Client: The target is a UBC core domain-containing protein from Oikopleura dioica: MDVAGKRLQKEIQQLKKKPLDLIWAEPDPKNIKEWHYCFEGPKDTPYEGGFYHGLLKFPAEYPFKPPAIFMYTPNGRYKQNERICTSFSDFHPESWQSTQTISTVLVGLLSFMTEECPNAIGGMQMTKMERKKMAKESGAFNKRNSQFCKLFPYLLERM

The starting minibinder is: SKYEKILEIYKEKMDKFQKELESYPEEERDEAIFRILPKYVPLIIEEMRKLGFSEEFVSDFMEIFADDDSGDLEERLNKFLELLEKWEKLE

Modelled complex:
Amino acid sequence: MDVAGKRLQKEIQQLKKKPLDLIWAEPDPKNIKEWHYCFEGPKDTPYEGGFYHGLLKFPAEYPFKPPAIFMYTPNGRYKQNERICTSFSDFHPESWQSTQTISTVLVGLLSFMTEECPNAIGGMQMTKMERKKMAKESGAFNKRNSQFCKLFPYLLERM
Amino acid sequence: SKYEKILEIYKEKMDKFQKELESYPEEERDEAIFRILPKYVPLIIEEMRKLGFSEEFVSDFMEIFADDDSGDLEERLNKFLELLEKWEKLE
Repeated sequence: MDVAGKRLQKEIQQLKKKPLDLIWAEPDPKNIKEWHYCFEGPKDTPYEGGFYHGLLKFPAEYPFKPPAIFMYTPNGRYKQNERICTSFSDFHPESWQSTQTISTVLVGLLSFMTEECPNAIGGMQMTKMERKKMAKESGAFNKRNSQFCKLFPYLLERM
Repeated sequence: SKYEKILEIYKEKMDKFQKELESYPEEERDEAIFRILPKYVPLIIEEMRKLGFSEEFVSDFMEIFADDDSGDLEERLNKFLELLEKWEKLE
């Protein structure tokens, strides 16, 4: 098992010891370098009541290179099925620190998701009302994904 | 040989790493290492791949930097020299 795999195995154990709030993450059992995550939308945000499924793809050079980040669930903030550009993704390797973990990446991603976008009004970008509708529909979307259901069976009753 | 070339590249990149590290106040250097290593380690790996080194070799190289205990520049160089010697003998 390479350095990246050894580090990710250690991070599995760390996540079991200290579960994150509103965030779940499970590795693909066939590939430790592909991790699925799920966010629960925080209270008092347009995402409240929503559950958002995405993917982290870890490079062979992890932890010296950041993961690629994707979002599958319609959410009105992040484009679906495209790499997400953040300071802790593979778009900004200059901002990456080798001490960052799955936990710090996912906490940052959820925090950035909930930040206000003052210029996202009307038909150019999704409104708060549209994001609230997507939050209500997110559970049904995730349940149609068989891999989501396999990896997160414990979330199915909540959505 | 590719071993001589990659040793020269390693020394060049690690010299730049050390100079950048020394640009930080001493009390900040332990944290700064983690910001600077991602700038240089992948560059050395890229050169290894261009020279035809295997991913197994790359993984062994990354082990030099995997520990929380950062060795000094000389200790890391000695580990890298041992790695090069090991792999050169296998060929």

Consultant: All structures and outcomes here are computed, and none rests on a binding measurement.

Client: What happens with Leu43Lys in the binder's helix 2, together with Asp69Gln in a loop?

Consultant: The candidate ranks about level with the starting design, which remains the template. Neither position holds a lasting contact with the target, before or after, which may be why the changes in charge matter so little. Binder Ile45 loses its contact with target Glu61, at no evident cost.

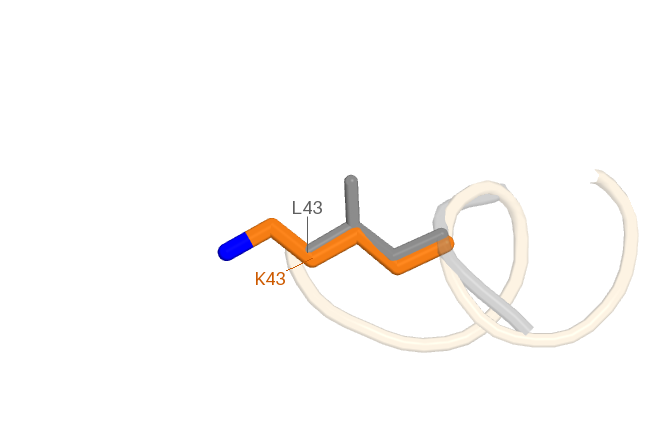
Leu43Lys, with no target residue near enough to draw; close-ups show old side chains in gray, new ones in orange and target residues in blue. These views use one predicted model apiece and draw its polar contacts as dashes; the text follows the consensus of the predictions, so the two can differ.

Client: And Val41Ile, in helix 2?

Consultant: The predicted effect is neutral, so valine stays. Both side chains rest against Phe64, in a target loop. They are branched and nonpolar, well suited to an aromatic ring, and the extra carbon reaches no new partner.

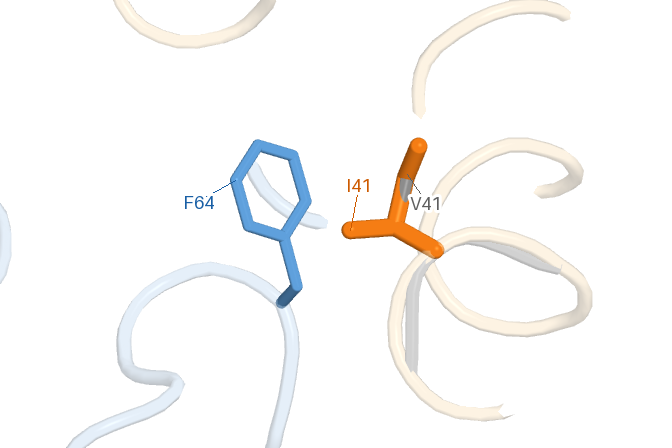
Val41Ile beside target Phe64.

Client: How does Phe65Tyr fare, in helix 3?

Consultant: It leaves the ranking essentially unchanged and is not kept. Tyrosine preserves the aromatic contact with target Phe64, while its hydroxyl finds no hydrogen bond across the interface.

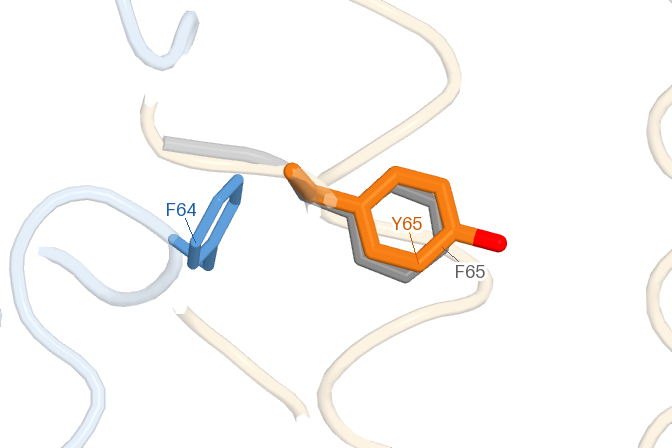
Phe65Tyr beside target Phe64.

Client: What about Phe34Leu and Arg35Asn in helix 2, with Ser59His in helix 3?

Consultant: That is a large predicted loss, and the template stands. In the template, Phe34 makes a backbone-to-backbone hydrogen bond with target Ser98 and lies against Thr99, Arg35 meets Gln97, and Ser59 grazes Asp2 and Val3. The candidate cannot be placed reliably on the target. Shortening two neighboring side chains may weaken the hold on the Gln97 loop, but no single mutation can be blamed.

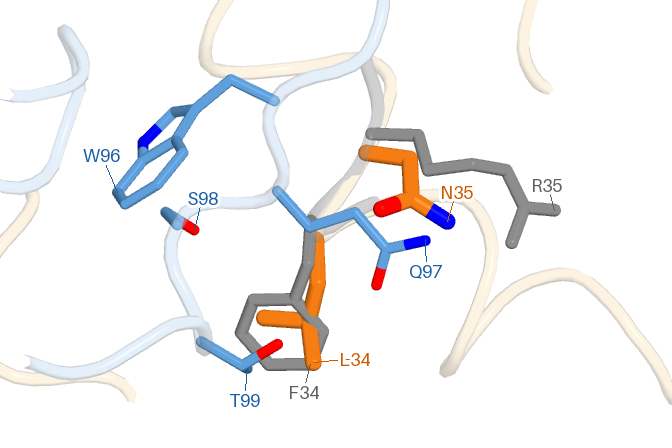
Phe34Leu and Arg35Asn laid onto the template's pose, near target Trp96, Gln97, Ser98 and Thr99.

Client: Suppose helix 2 takes Phe34Val and Pro38Arg.

Consultant: The pair is computed to be strongly unfavorable and is dropped. The template's Pro38 nestles among target Phe64, Trp96, Gln97 and Ser98. A long, charged arginine plausibly fits poorly where that compact ring sits, though the candidate's position is too uncertain to tell, and Val34 may contribute.

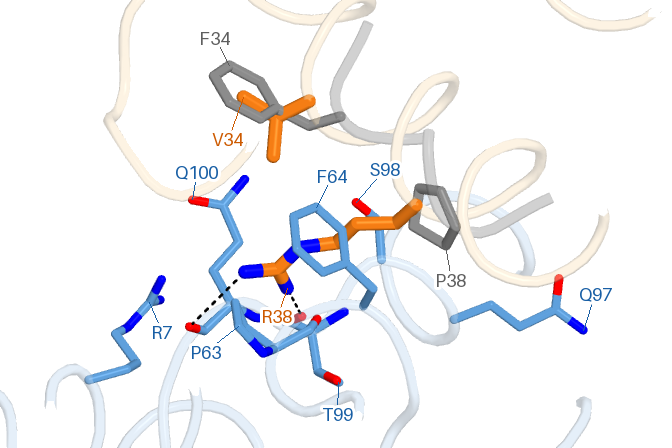
Pro38Arg and Phe34Val, with target Arg7, Pro63, Phe64 and the stretch from Gln97 to Gln100.

Client: And Arg35Asn, Pro42Gly and Ile45Leu, all in helix 2?

Consultant: This candidate ranks far lower, so none is adopted. The original residues touch target Gln97, Phe64 and Lys65, and Glu61, respectively; afterward no dependable binding arrangement emerges. Glycine removes nonpolar surface beside Phe64 and can loosen a helix. Still, Arg35Asn has now appeared in two losses and is also a suspect.

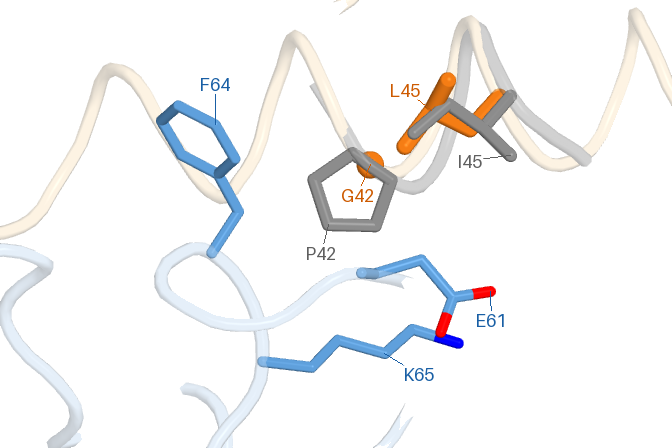
Pro42Gly and Ile45Leu laid onto the template's pose, near target Glu61, Phe64 and Lys65.

Client: What does Phe34Ala with Pro42Leu do?

Consultant: There is no clear predicted gain or loss, and the template is retained. Ala34 keeps the Ser98 backbone bond and the Thr99 contact, so neither requires a ring. Leu42 still meets target Phe64 and Lys65 and also reaches Glu61. Meanwhile, binder Leu37 leaves Phe64, and Pro38 leaves Trp96 and Gln97. Gains and losses may cancel.

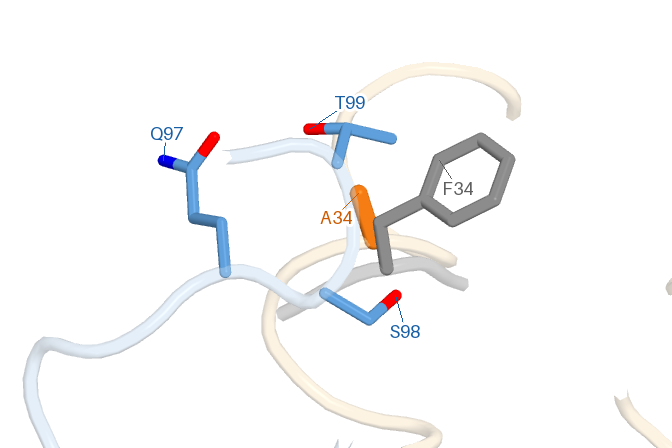
Phe34Ala near target Gln97, Ser98 and Thr99.

Client: How about Leu37Arg alone, in helix 2?

Consultant: It ranks about the same, and leucine stays. Arginine still lies against target Phe64, perhaps using its hydrocarbon stem while the charged tip faces water.

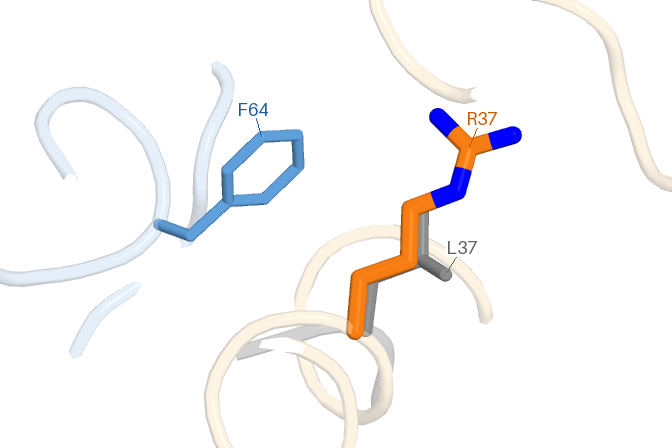
Leu37Arg beside target Phe64.

Client: What comes of Phe34Tyr, Lys39Arg and Ser59Asn?

Consultant: The predicted effect is positive, and this becomes the template. Tyr34 preserves the contacts with target Ser98 and Thr99, while position 39 has no persistent partner with either residue in this comparison. Where Ser59 only brushed the start of the target chain, Asn59 settles against Asp2 and hydrogen-bonds to the backbone of Val3. Its longer amide is a plausible source of the gain, though the three mutations are not separated.

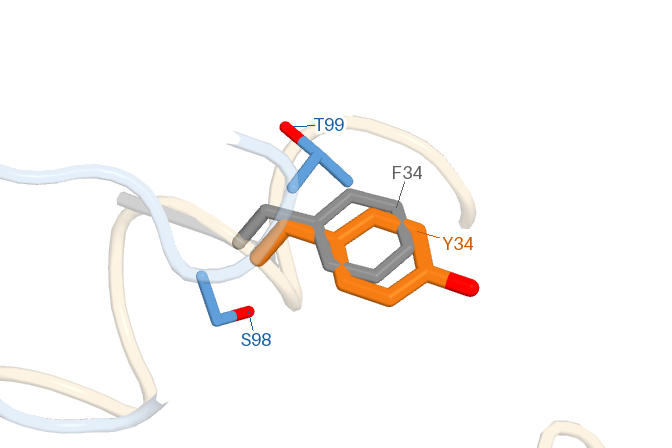
Phe34Tyr beside target Ser98 and Thr99.

Client: And Pro42Val on that template?

Consultant: It ranks higher and is carried forward. Valine touches the same target residues as proline, Phe64 and Lys65. Binder Pro38 trades its contacts with Trp96 and Gln97 for renewed contact with Phe64. I infer that valine keeps a compact nonpolar surface while restoring the backbone NH that proline lacks, letting helix 2 sit better against Phe64.

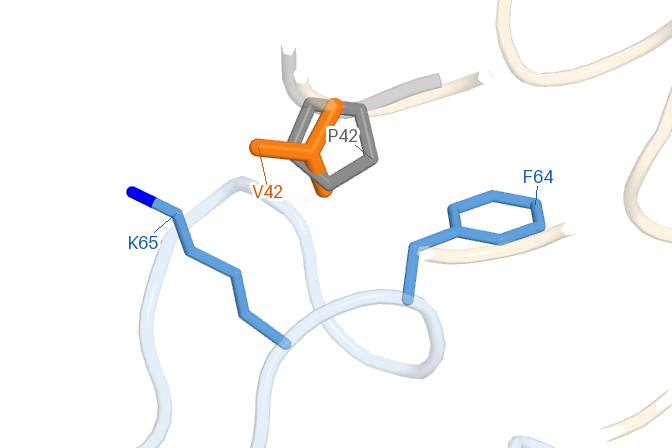
Pro42Val beside target Phe64 and Lys65.

Client: What about Pro38Tyr with Glu63Gln, in helix 3?

Consultant: The result is a large predicted loss, so both are discarded. Tyr38 keeps target Phe64 and adds Pro63 and Ser98, but wider contact need not mean a better fit. Gln63 still meets target Val3 but, being uncharged, gives up the salt bridge to Lys6. Crowding at 38, the missing charge, or both could be responsible.

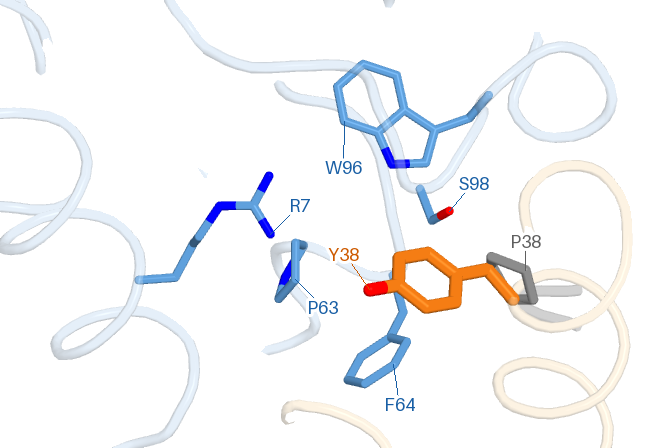
Pro38Tyr among target Arg7, Pro63, Phe64, Trp96 and Ser98.

Client: And Asp69Gln with Lys89Ala, in helix 4?

Consultant: This pair is computed to be favorable and joins the template. Neither site engages the target consistently, before or after, so contacts do not explain the gain. Asp69Gln made no difference alongside Leu43Lys, but that was on another template, so Lys89Ala cannot take sole credit.

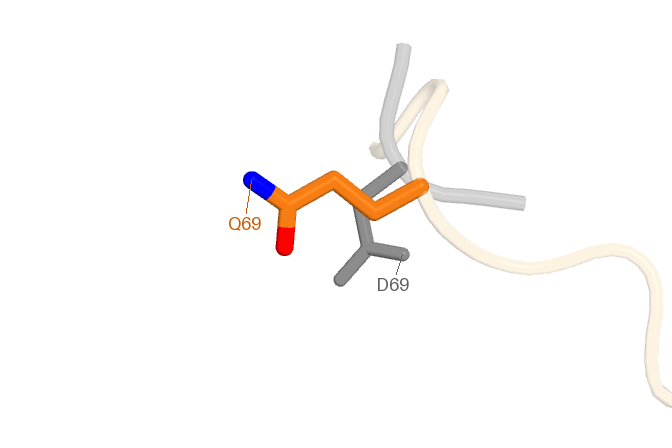
Asp69Gln, with no target residue near enough to draw.

Client: How do Arg35Phe, Arg39Phe and Met62Ile fare?

Consultant: They rank far lower and are not kept. In the template, Arg35 meets target Gln97, Arg39 now rests on Glu94, and Met62 in helix 3 spans Val3, Glu61 and Phe64. The candidate docks differently. Phe35 moves to target Arg7, Lys10, Glu11 and Gln14; Phe39 touches Thr99 and bonds through its backbone to Ser98; Ile62 exchanges Val3 for Lys65. The arginines may suit their polar partners better than rings do, and isoleucine lacks methionine's flexible reach.

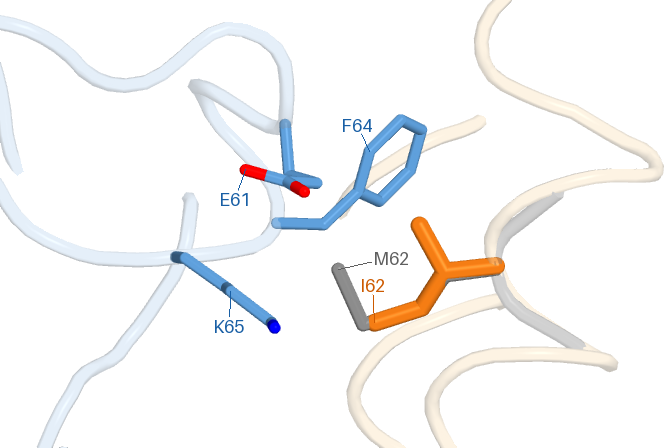
Met62Ile with the old binder laid onto the new pose, near target Glu61, Phe64 and Lys65.

Client: What about Glu31Asn and Val42Glu in helix 2, with Glu63Ala?

Consultant: The predicted effect is strongly negative, and the template holds. Asn31 loses a faint contact with target Gln97. Glu42 remains by Lys65, without a salt bridge, and lets go of Phe64. Ala63 scarcely reaches Val3 and cannot pair with Lys6. Losing both a nonpolar contact and a charge pair probably matters, in unknown shares.

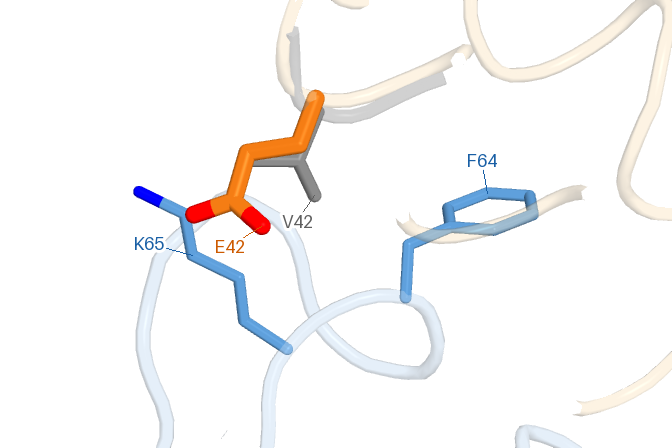
Val42Glu near target Phe64 and Lys65.

Client: And Arg39Phe, Met62Arg and Phe65Met?

Consultant: Together they bring a steep predicted loss and are set aside. The template's Arg39 meets target Glu94, while Met62 and Phe65 both press against Phe64. No trustworthy placement emerges for the candidate. Adding a charge and removing a ring beside Phe64 could disrupt that nonpolar cluster, although Phe39 may contribute too.

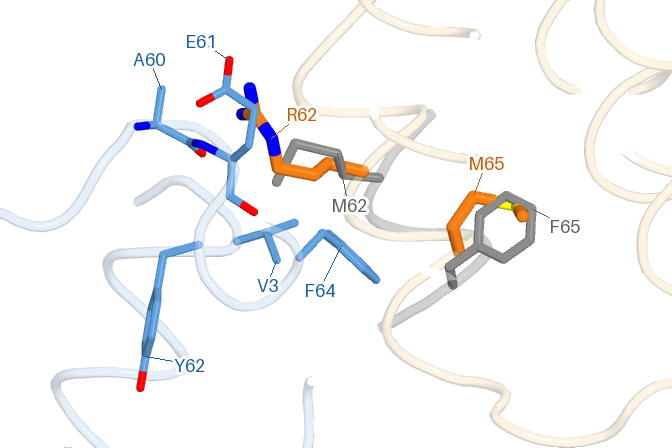
Met62Arg and Phe65Met laid onto the template's pose, near target Val3, Ala60, Glu61, Tyr62 and Phe64.

Client: What happens with Pro38Ser, Val41Ala and Glu63Leu?

Consultant: The candidate ranks much lower, leaving the template unchanged. Its position on the target is uncertain, so new contacts cannot be read. Serine and alanine offer less nonpolar surface than Pro38 and Val41 present to target Phe64, and leucine cannot replace Glu63's salt bridge to Lys6. Any of these might account for it.

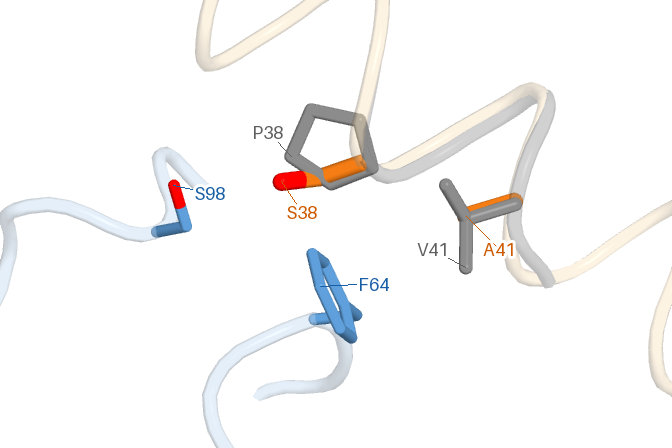
Pro38Ser and Val41Ala near target Phe64 and Ser98.

Client: Which design comes out best overall?

Consultant: The one carrying Phe34Tyr, Lys39Arg, Pro42Val, Ser59Asn, Asp69Gln and Lys89Ala. It ranks far higher than the start, and its interface is predicted with confidence.

Its sequence is: SKYEKILEIYKEKMDKFQKELESYPEEERDEAIYRILPRYVVLIIEEMRKLGFSEEFVNDFMEIFADDQSGDLEERLNKFLELLEKWEALE

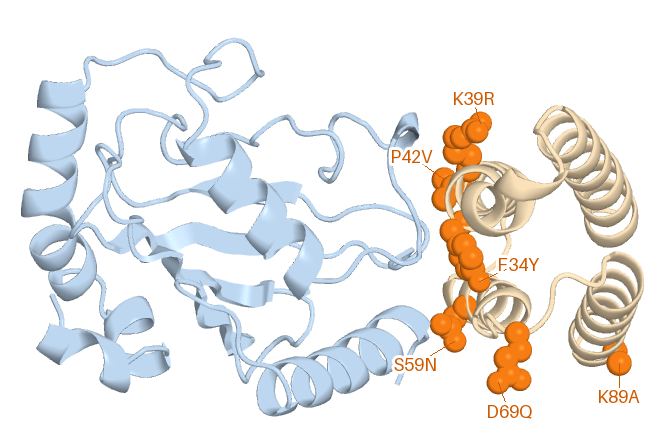
The final complex, with the target pale blue, the binder pale orange and side chains that differ from the start as orange spheres.

Client: So what does this target want from a binder?

Consultant: The predictions favor a nonpolar cradle for target Phe64, built from binder Pro38, Val41, Val42, Met62 and Phe65. Valine at 42 is the only gain traced to a single mutation. Isoleucine at 41, tyrosine at 65 and arginine at 37 are tolerated without benefit.

Around that center, they favor an acid at binder 63 for target Lys6, Arg49 and Ile45 against Glu61, and an amide at 59 for the Val3 backbone. Binder Arg35 and Arg39 meet target Gln97 and Glu94. Position 34 bonds to Ser98 through its backbone, a contact that phenylalanine, tyrosine and alanine all preserve.

They argue against replacing Pro38, Arg35, Arg39 with a ring, or Met62, against glycine or an acid at 42, and against removing the charge at 63. Each of those warnings comes from combined mutations, so the individual costs remain uncertain.